The binder covered a patch of PdxT, the glutaminase subunit of bacterial pyridoxal 5'-phosphate synthase, made mostly of loops, with some strand and helix. This surface mixed charged side chains, exposed backbone and hydrophobic spots.

Target sequence: MARNEQARHAGESGSGFTVGVLALQGGFERHRGCLERLGVRVRLVRTPADLQAIDALVIPGGESTAMLTLAGDRGLDALRRFVRERPTFGTCAGAILLARAVDDPPQPAVGALDISIRRNAYGRQPQSSIRLGMLGDSPLEMVFIRAPRIERVGPGVEVLAREGGDPVLVRQGHVMAATFHPELGDDTRVHQIFLETARNPFIDRLSARQA

The starting design was a helical minibinder of 94 residues: MSEEKKREANRARAEALAALFNYEAVYTAYKNGNRDKELLRRALAMYDKGIHDLLEFMTNEEIKEFARRLAKLPPDASAEEIAEFIIEFMREIQ

In silico complex, binder last:
């Protein structure tokens, strides 16, 4: 009953809150599934015009260079404008796209998040793991598949989750990034945090709520 | 898996293997003094894309098993050993 009222307020009317998932390449269907299980209206985003129909964006995992190539110069410019003004969550390749500095190899990016991220430097190794990390003070299973590594977080960046001392989920204002794949399990807490960030204009103080 | 999905998975496997061996060749040339950073970047990106495209043919539990078994490969596994693993894994899930 309360869940139905939440779904109604989250865009049941078709003019309510809509989350877009960038659907140029990668695991966008899994993110759509996660968001729909949370009762959120979802649209796949393939063109700059599609960005006009959404309130928040998820950029899935996959391959960041391929996403940039498919977006083209106009698509990248549209993404930069959107991310400046609207809530955005990037996972794995999506985290690379949001980072201000990208190393090994360097890559152009949206640059909205004051982090340095090292792209996968594993060469031919398909480096992956499943590890138990910490979301605040609670454990969270984290799936890493050729995952980038955050090497520096700026002073305005909040670290929401760690694994082995490494920051793996971060937020700055309305922009979030994860180096792992939260969409691969039944645990919806990471997507829930994003939705809370996206629906609350005062979320910049979320660290005080979670401490 | 439908017949169309099987053809798509076989294509994705072939593309990932081709990208793996292409990356091996480009990286070897780079180490040996042919310092074309853009070519190396593109080869790595194609290999990363190839690996991630394979995930689209797996269930979430298959992806976790893929990740778990990959973690057990030696850090110096050859391109041939990695290719053998990919071939075997993709055959097992079809």
């Amino acid at each position: 009953m309360a869940r139905n009222e939440q779904a109604r307020h989250a865009g049941e009317s078709g003019s309510g809150f809509t989350v877009g998932v960038l659907a140029l390449q990668g695991g966008f269907e899994r993110h759509r599934g996660c968001l729909e299980r949370l009762g959120v209206r979802v649209r796949l985003v393939r063109t700059p015009a599609d960005l006009q129909a959404i309130d928040a964006l998820v950029i899935p995992g996959g391959e960041s260079t391929a996403m940039l190539t498919l977006a083209g110069d106009r698509g990248l410019d549209a993404l930069r404008r959107f991310v400046r003004e609207r809530p955005t969550f990037g996972t794995c390749a999506g985290a690379i796209l949001l980072a201000r500095a990208v190393d090994d190899p360097p890559q152009p990016a949206v640059g909205a998040l004051d982090i340095s991220i090292r792209r996968n430097a594993y060469g031919r190794q398909p480096q992956s793991s499943i590890r138990l990390g910490m979301l605040g003070d609670s454990p969270l299973e984290m799936v890493f598949i050729r995952a980038p590594r955050i090497e520096r977080v700026g002073p305005g960046v909040e670290v929401l989750a760690r694994e082995g001392g490494d920051p793996v989920l971060v937020r700055q204002g309305h922009v979030m990034a994860a180096t792992f794949h939260p969409e691969l399990g039944d645990d919806t807490r990471v997507h829930q945090i994003f939705l809370e960030t996206a629906r609350n204009p005062f979320i910049d103080r979320l660290s005080a709520r979670q401490a | 898996m439908s017949e169309e999905k099987k053809r798509e998975a076989n294509r994705a496997r072939a593309e990932a293997l081709a990208a793996l061996f292409n990356y091996e060749a480009v990286y070897t040339a780079y180490k040996n003094g042919n310092r074309d950073k853009e070519l190396l970047r593109r080869a790595l990106a194609m290999y990363d894309k190839g690996i991630h495209d394979l995930l689209e043919f797996m269930t979430n539990e298959e992806i976790k098993e893929f990740a778990r078994r990959l973690a057990k490969l030696p850090p110096d596994a050859s391109a041939e050993e990695i290719a053998e693993f990919i071939i075997e894994f993709m055959r097992e899930i079809q």

None of these binders was made or tested, so every structure and outcome here is a prediction. Each variant changed the best design so far and was compared with it.

## Variant 1: Glu56 and Leu70

The first changes were p.Glu56His and p.Leu70Lys. In the binder's second helix, Glu56 had formed a salt bridge with target Arg30, while Leu70 in the third lay against target Pro126 and Ser128. The variant was predicted to fall far short of the starting design.

His56 only grazed target Gly26, and Lys70 kept Ser128 but lost Pro126. Giving up both a charge pair and a hydrophobic contact probably outweighed new packing elsewhere.

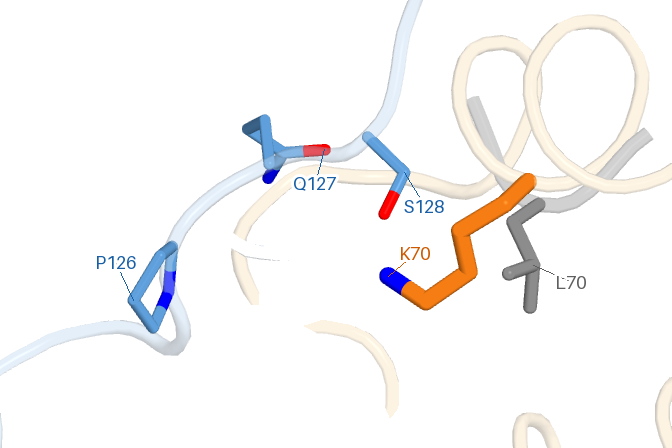
The p.Leu70Lys change, with the old side chain gray, the new one orange, and target Pro126, Gln127 and Ser128 blue. Throughout, dashed lines are the polar contacts of just the one model drawn; only those that persist from model to model count as bonds in the text.

## Variant 2: Arg41 and Asp48

Both p.Arg41Pro and p.Asp48Pro fell in the second helix. Arg41 had touched target Pro105, and Asp48 had paired with target Arg146, close to the like-charged Glu63. Modelled affinity was greatly reduced.

No reliable binding arrangement emerged. Proline cannot donate a backbone hydrogen bond, so these changes may have disrupted the helix.

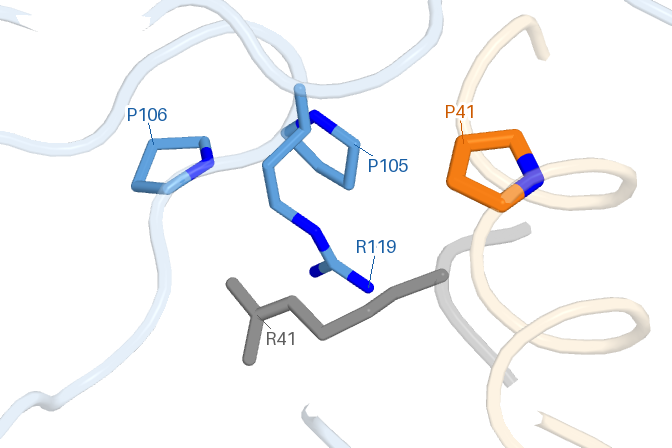
The p.Arg41Pro change, overlaid on the earlier design's pose, near target Pro105, Pro106 and Arg119.

## Variant 3: Pro75

The change p.Pro75Ile replaced a loop proline that had just brushed target Gln125. Predicted affinity stayed about the same, and the change was not kept.

Ile75 rested against Gln125, but binder Leu70 lost contact with target Ser128, possibly an even trade.

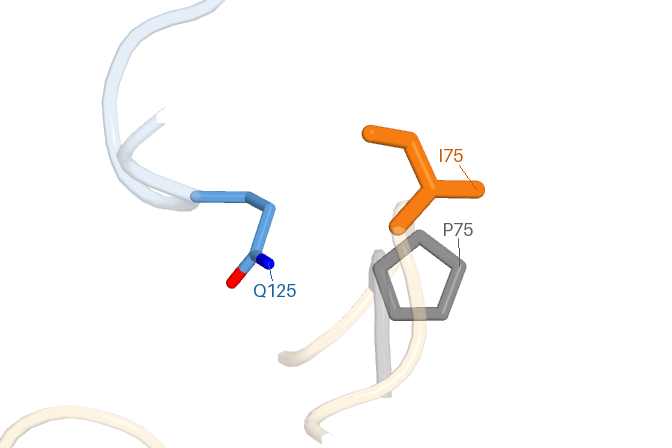
The p.Pro75Ile change beside target Gln125.

## Variant 4: Leu44 and Arg68

Next came p.Leu44Pro in the second helix and p.Arg68Lys in the third. Leu44 had leaned on target Pro105, while Arg68 had scarcely reached target Ile130. In the prediction, this binder underperformed the best design so far.

Pro44 now met target Ala121, and Lys68 settled against Ile130. A proline within the helix plausibly cost more than these contacts returned.

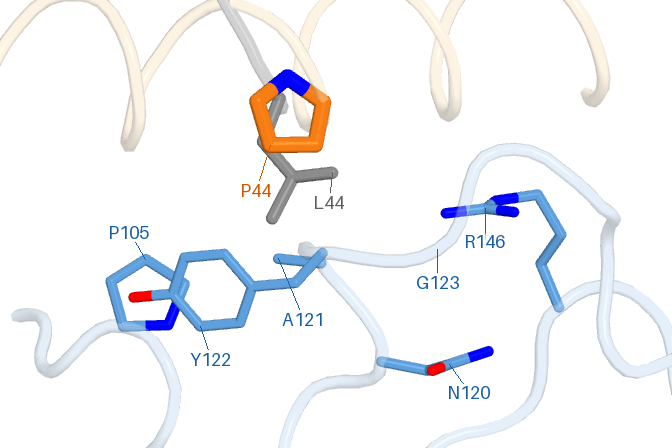
The p.Leu44Pro change near target Pro105, Asn120 and Ala121.

## Variant 5: Arg13

In the first helix, p.Arg13Met replaced a residue with no lasting target contact. Computed affinity was essentially unchanged, and arginine stayed.

Methionine made no stable contact either, as expected for a position away from the interface.

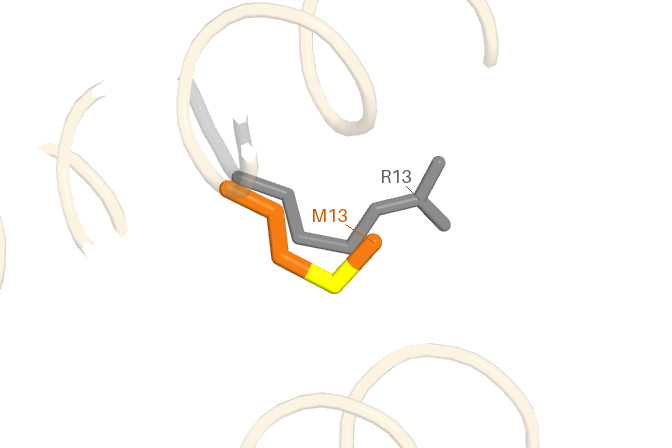
The p.Arg13Met change, with no target residue close enough to draw.

## Variant 6: Ala67 and Pro75

This variant combined p.Ala67Asn and p.Pro75Leu. From the third helix, Ala67 had lightly touched target Ser128, Ser129 and Ile130, while Pro75 had skimmed target Gln125. Predicted affinity went down.

Asn67 hydrogen-bonded to the backbone of target Phe144, and Leu75 remained peripheral. However, binder Asn60, Lys64 and Leu70 all lost interactions, suggesting that the larger residue at position 67 unsettled its helix's fit.

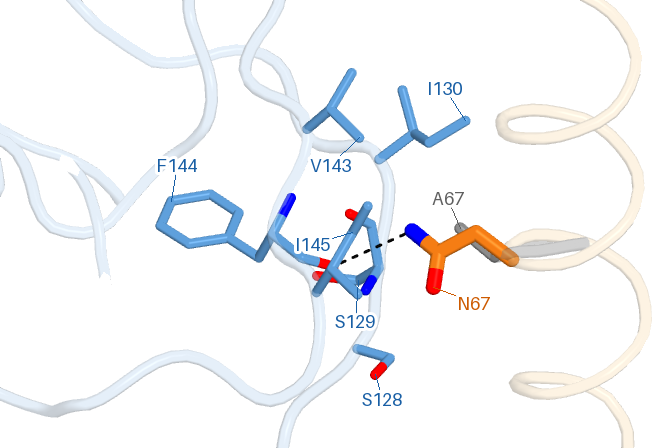
The p.Ala67Asn change among target Ser128, Ser129, Ile130 and Phe144.

## Variant 7: Thr59 and Ile82

Here p.Thr59Trp accompanied p.Ile82Thr. Loop residue Thr59 had grazed target Arg30, and Ile82 in the fourth helix had sat against target Arg124 and Pro126. The binder was predicted to underperform the best design so far by a wide margin.

Neither new residue held a target contact, and binder Asn60 lost its hydrogen bond to the backbone of target Leu184. Threonine may have been too small and polar to replace isoleucine, though the tryptophan could also have contributed.

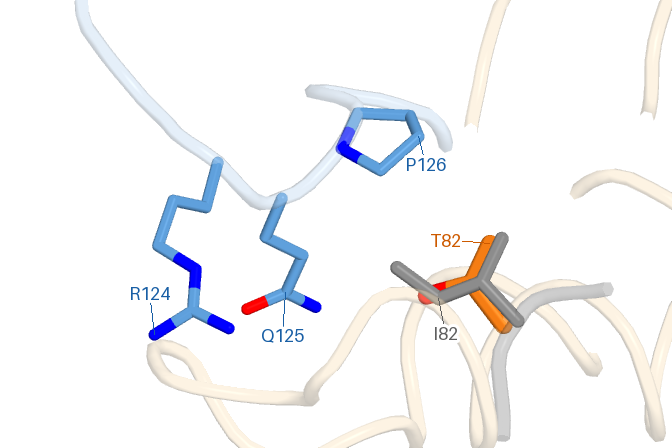
The p.Ile82Thr change near target Arg124, Gln125 and Pro126.

## Variant 8: Lys49 and Ala67

The changes were p.Lys49Ala and p.Ala67Lys. Lys49 in the second helix had lain against target Glu63 and Ala66, while Ala67 had brushed the target strand around Ser129. Expected affinity was sharply reduced.

The binder found no dependable placement. Lost packing at position 49, crowding at position 67, or both could explain this.

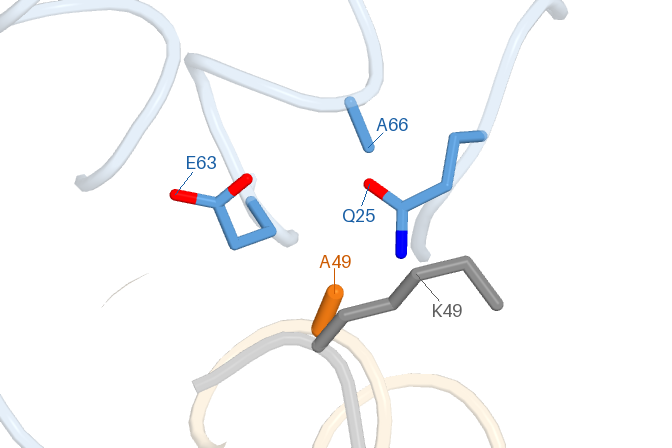
The p.Lys49Ala change, overlaid on the earlier design's pose, near target Gln25, Glu63 and Ala66.

## Variant 9: Tyr47 and His52

The second helix received p.Tyr47Phe and p.His52Asp. Tyr47 had touched target Arg124 and Arg146, hydrogen-bonding to the former's backbone, and His52 had bonded to the backbone of target Gly62. Predicted affinity held roughly level, and neither change was kept.

Phe47 retained only Arg146. Asp52 stayed against Gly62 and hydrogen-bonded to target Gln25, perhaps offsetting the losses.

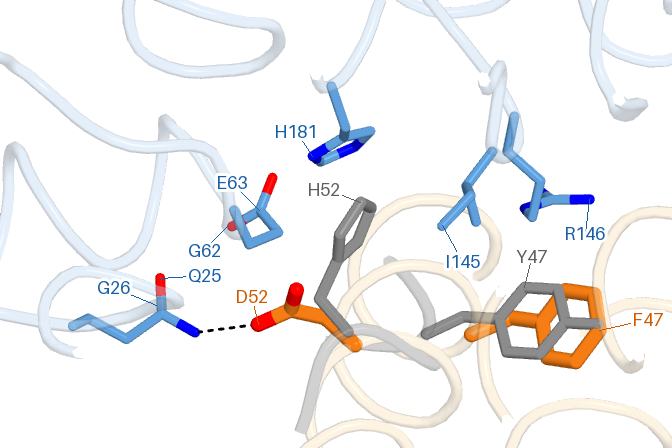
The p.His52Asp and p.Tyr47Phe changes with target Gln25, Gly62 and Arg146.

## Variant 10: Lys64

In the third helix, p.Lys64Tyr replaced a lysine that had lain across target Ile130 and Val143 and formed a salt bridge with Glu141. The modelled binder fell behind the best design so far.

Tyrosine touched the same residues but could not pair charges with the glutamate. That loss probably mattered more than the contacts gained elsewhere.

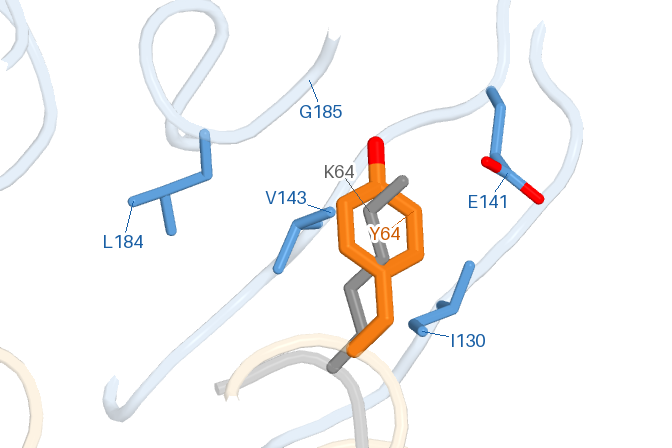
The p.Lys64Tyr change beside target Ile130, Glu141 and Val143.

## Variant 11: Ile63

Also in the third helix, p.Ile63Trp replaced a residue that had rested on target Leu184. Computed affinity was greatly reduced.

No trustworthy complex emerged. Since this change came alone, the likely reading is that tryptophan was too bulky for the site.

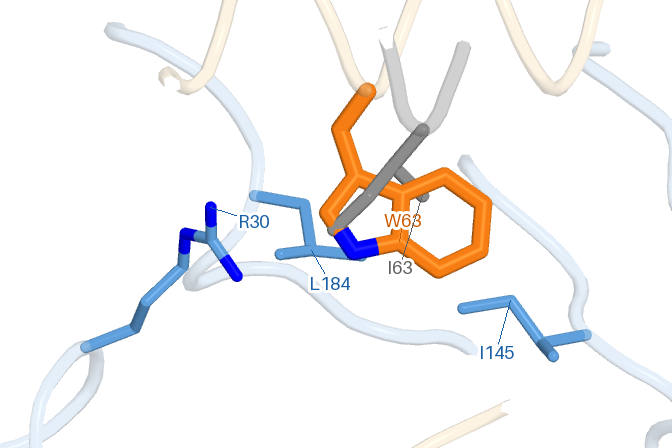
The p.Ile63Trp change near target Arg30, Ile145 and Leu184.

## Variant 12: Glu24 and Leu44

This variant paired p.Glu24His with p.Leu44Glu. Glu24 in the first helix had formed a salt bridge with target Arg124, and Leu44 had touched target Pro105. Predicted affinity went up, and both changes were carried forward.

His24 lay against Arg124, and Glu44 met target Ala121. Binder Lys37 gained a salt bridge with target Asp104, and binder Ala45 reached target Glu63. Unlike proline, glutamate could probably approach Ala121 without straining the helix, but neither change can be credited alone.

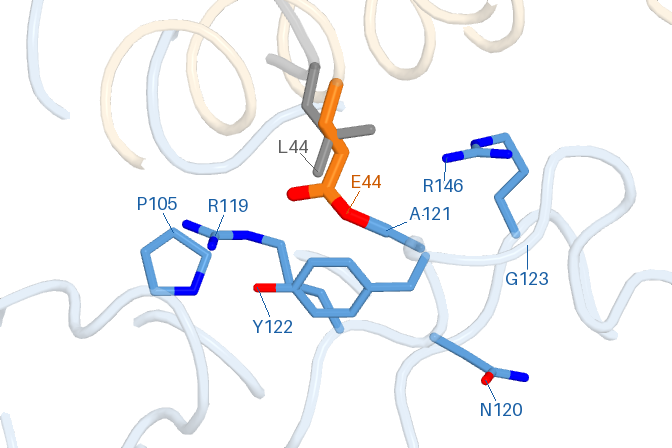
The p.Leu44Glu change near target Pro105, Arg119, Asn120 and Ala121.

## Variant 13: Tyr47 and Met58

The updated design received p.Tyr47Gln and p.Met58Val. Tyr47 had leaned on target Arg146, and the loop backbone of Met58 had hydrogen-bonded to target Arg30. This binder was predicted to perform far below the best design so far.

Val58 preserved the backbone bond, and Gln47 hydrogen-bonded to Arg146, but the bridge from binder Lys37 to target Asp104 disappeared. Given that phenylalanine had been tolerated, an aromatic ring at position 47 may have mattered.

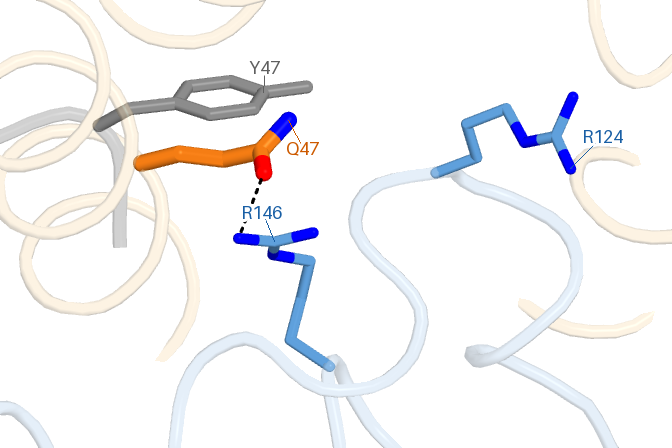
The p.Tyr47Gln change beside target Arg124 and Arg146.

## Variant 14: Arg41

The change p.Arg41Trp replaced an arginine that had hydrogen-bonded to target Thr65 and touched Pro105, near the target's like-charged Arg119. Modelled affinity was about the same, so arginine stayed.

Tryptophan spread across target Thr65, Pro105, Gln107 and Arg119, bonding to the last through its own backbone. Broader packing and relief from repulsion may merely have balanced the lost Thr65 bond and the lost contact between binder Leu40 and target Tyr122.

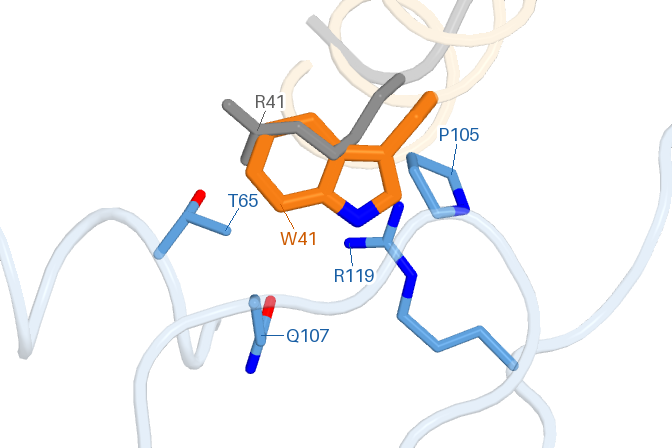
The p.Arg41Trp change among target Thr65, Pro105, Gln107 and Arg119.

## Variant 15: Leu55

Late in the second helix, p.Leu55Ile reshaped a side chain that had rested on target Ile145. Predicted affinity rose, and the change was kept.

Ile55 held the same contact, while binder His52 gained packing and a backbone hydrogen bond with target Ile145. Binder Tyr23 also reached target Gly123. The different branching may have let these residues settle closer.

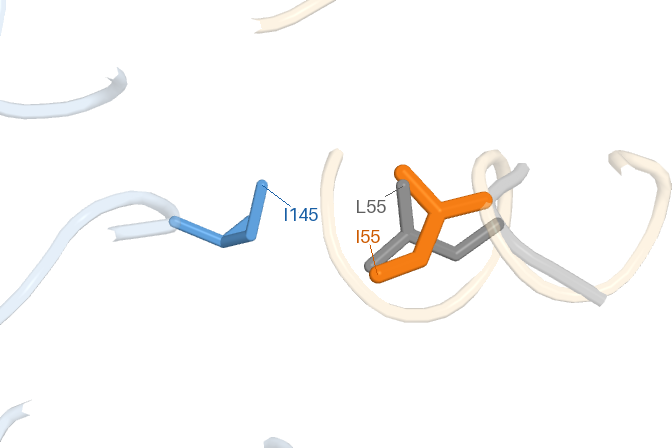
The p.Leu55Ile change beside target Ile145.

## Variant 16: His24 and Ile63

Here p.His24Leu joined p.Ile63Phe. His24 by then had no persistent target contact, whereas Ile63 had nestled against target Ile145 and Leu184. The prediction put this binder far behind the best design so far.

Leu24 made no stable contact, and Phe63 exchanged Leu184 for target Val143. Binder Tyr23, Glu44 and Lys49 lost interactions. Together with the tryptophan result, this suggested that aromatic bulk at position 63 disturbed the fit.

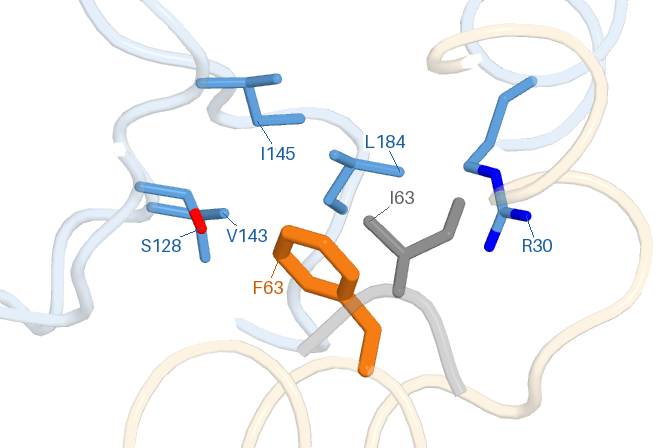
The p.Ile63Phe change near target Val143, Ile145 and Leu184.

## What the target asked of a binder

The best design overall carried p.Glu24His, p.Leu44Glu and p.Leu55Ile, and was predicted to bind far better than the start.

Final sequence: MSEEKKREANRARAEALAALFNYHAVYTAYKNGNRDKELLRRAEAMYDKGIHDLIEFMTNEEIKEFARRLAKLPPDASAEEIAEFIIEFMREIQ

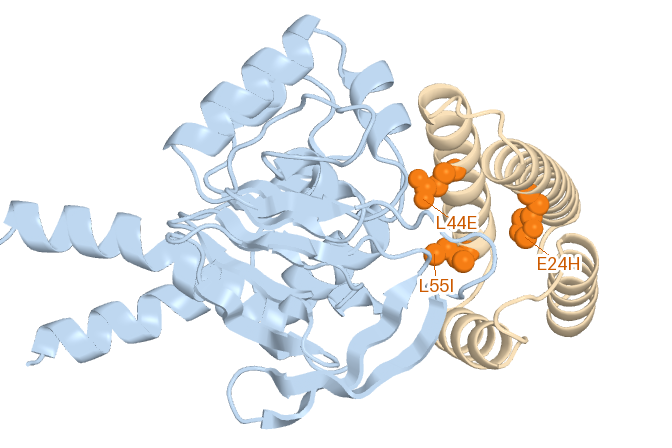
The final complex, with the target pale blue, the binder pale orange and the changed side chains as orange spheres.

The predictions favored an interface built around the binder's second helix. Glu44 hydrogen-bonded to the backbone of target Asn120 and Ala121, and His52 to that of target Gly62 and Ile145. Binder Lys37, Asp48 and Glu56 supplied opposite charges for target Asp104, Arg146 and Arg30, respectively, while an aromatic residue at position 47 appeared to suit Arg146.

They also favored isoleucines at binder positions 55 and 63, covering the hydrophobic patch of target Ile145 and Leu184, and lysine over tyrosine at 64. Paired changes pointed more tentatively to a small residue at 67 and a hydrophobic one at 82. The things to avoid, by these predictions, were prolines in the second helix and large aromatic side chains at position 63.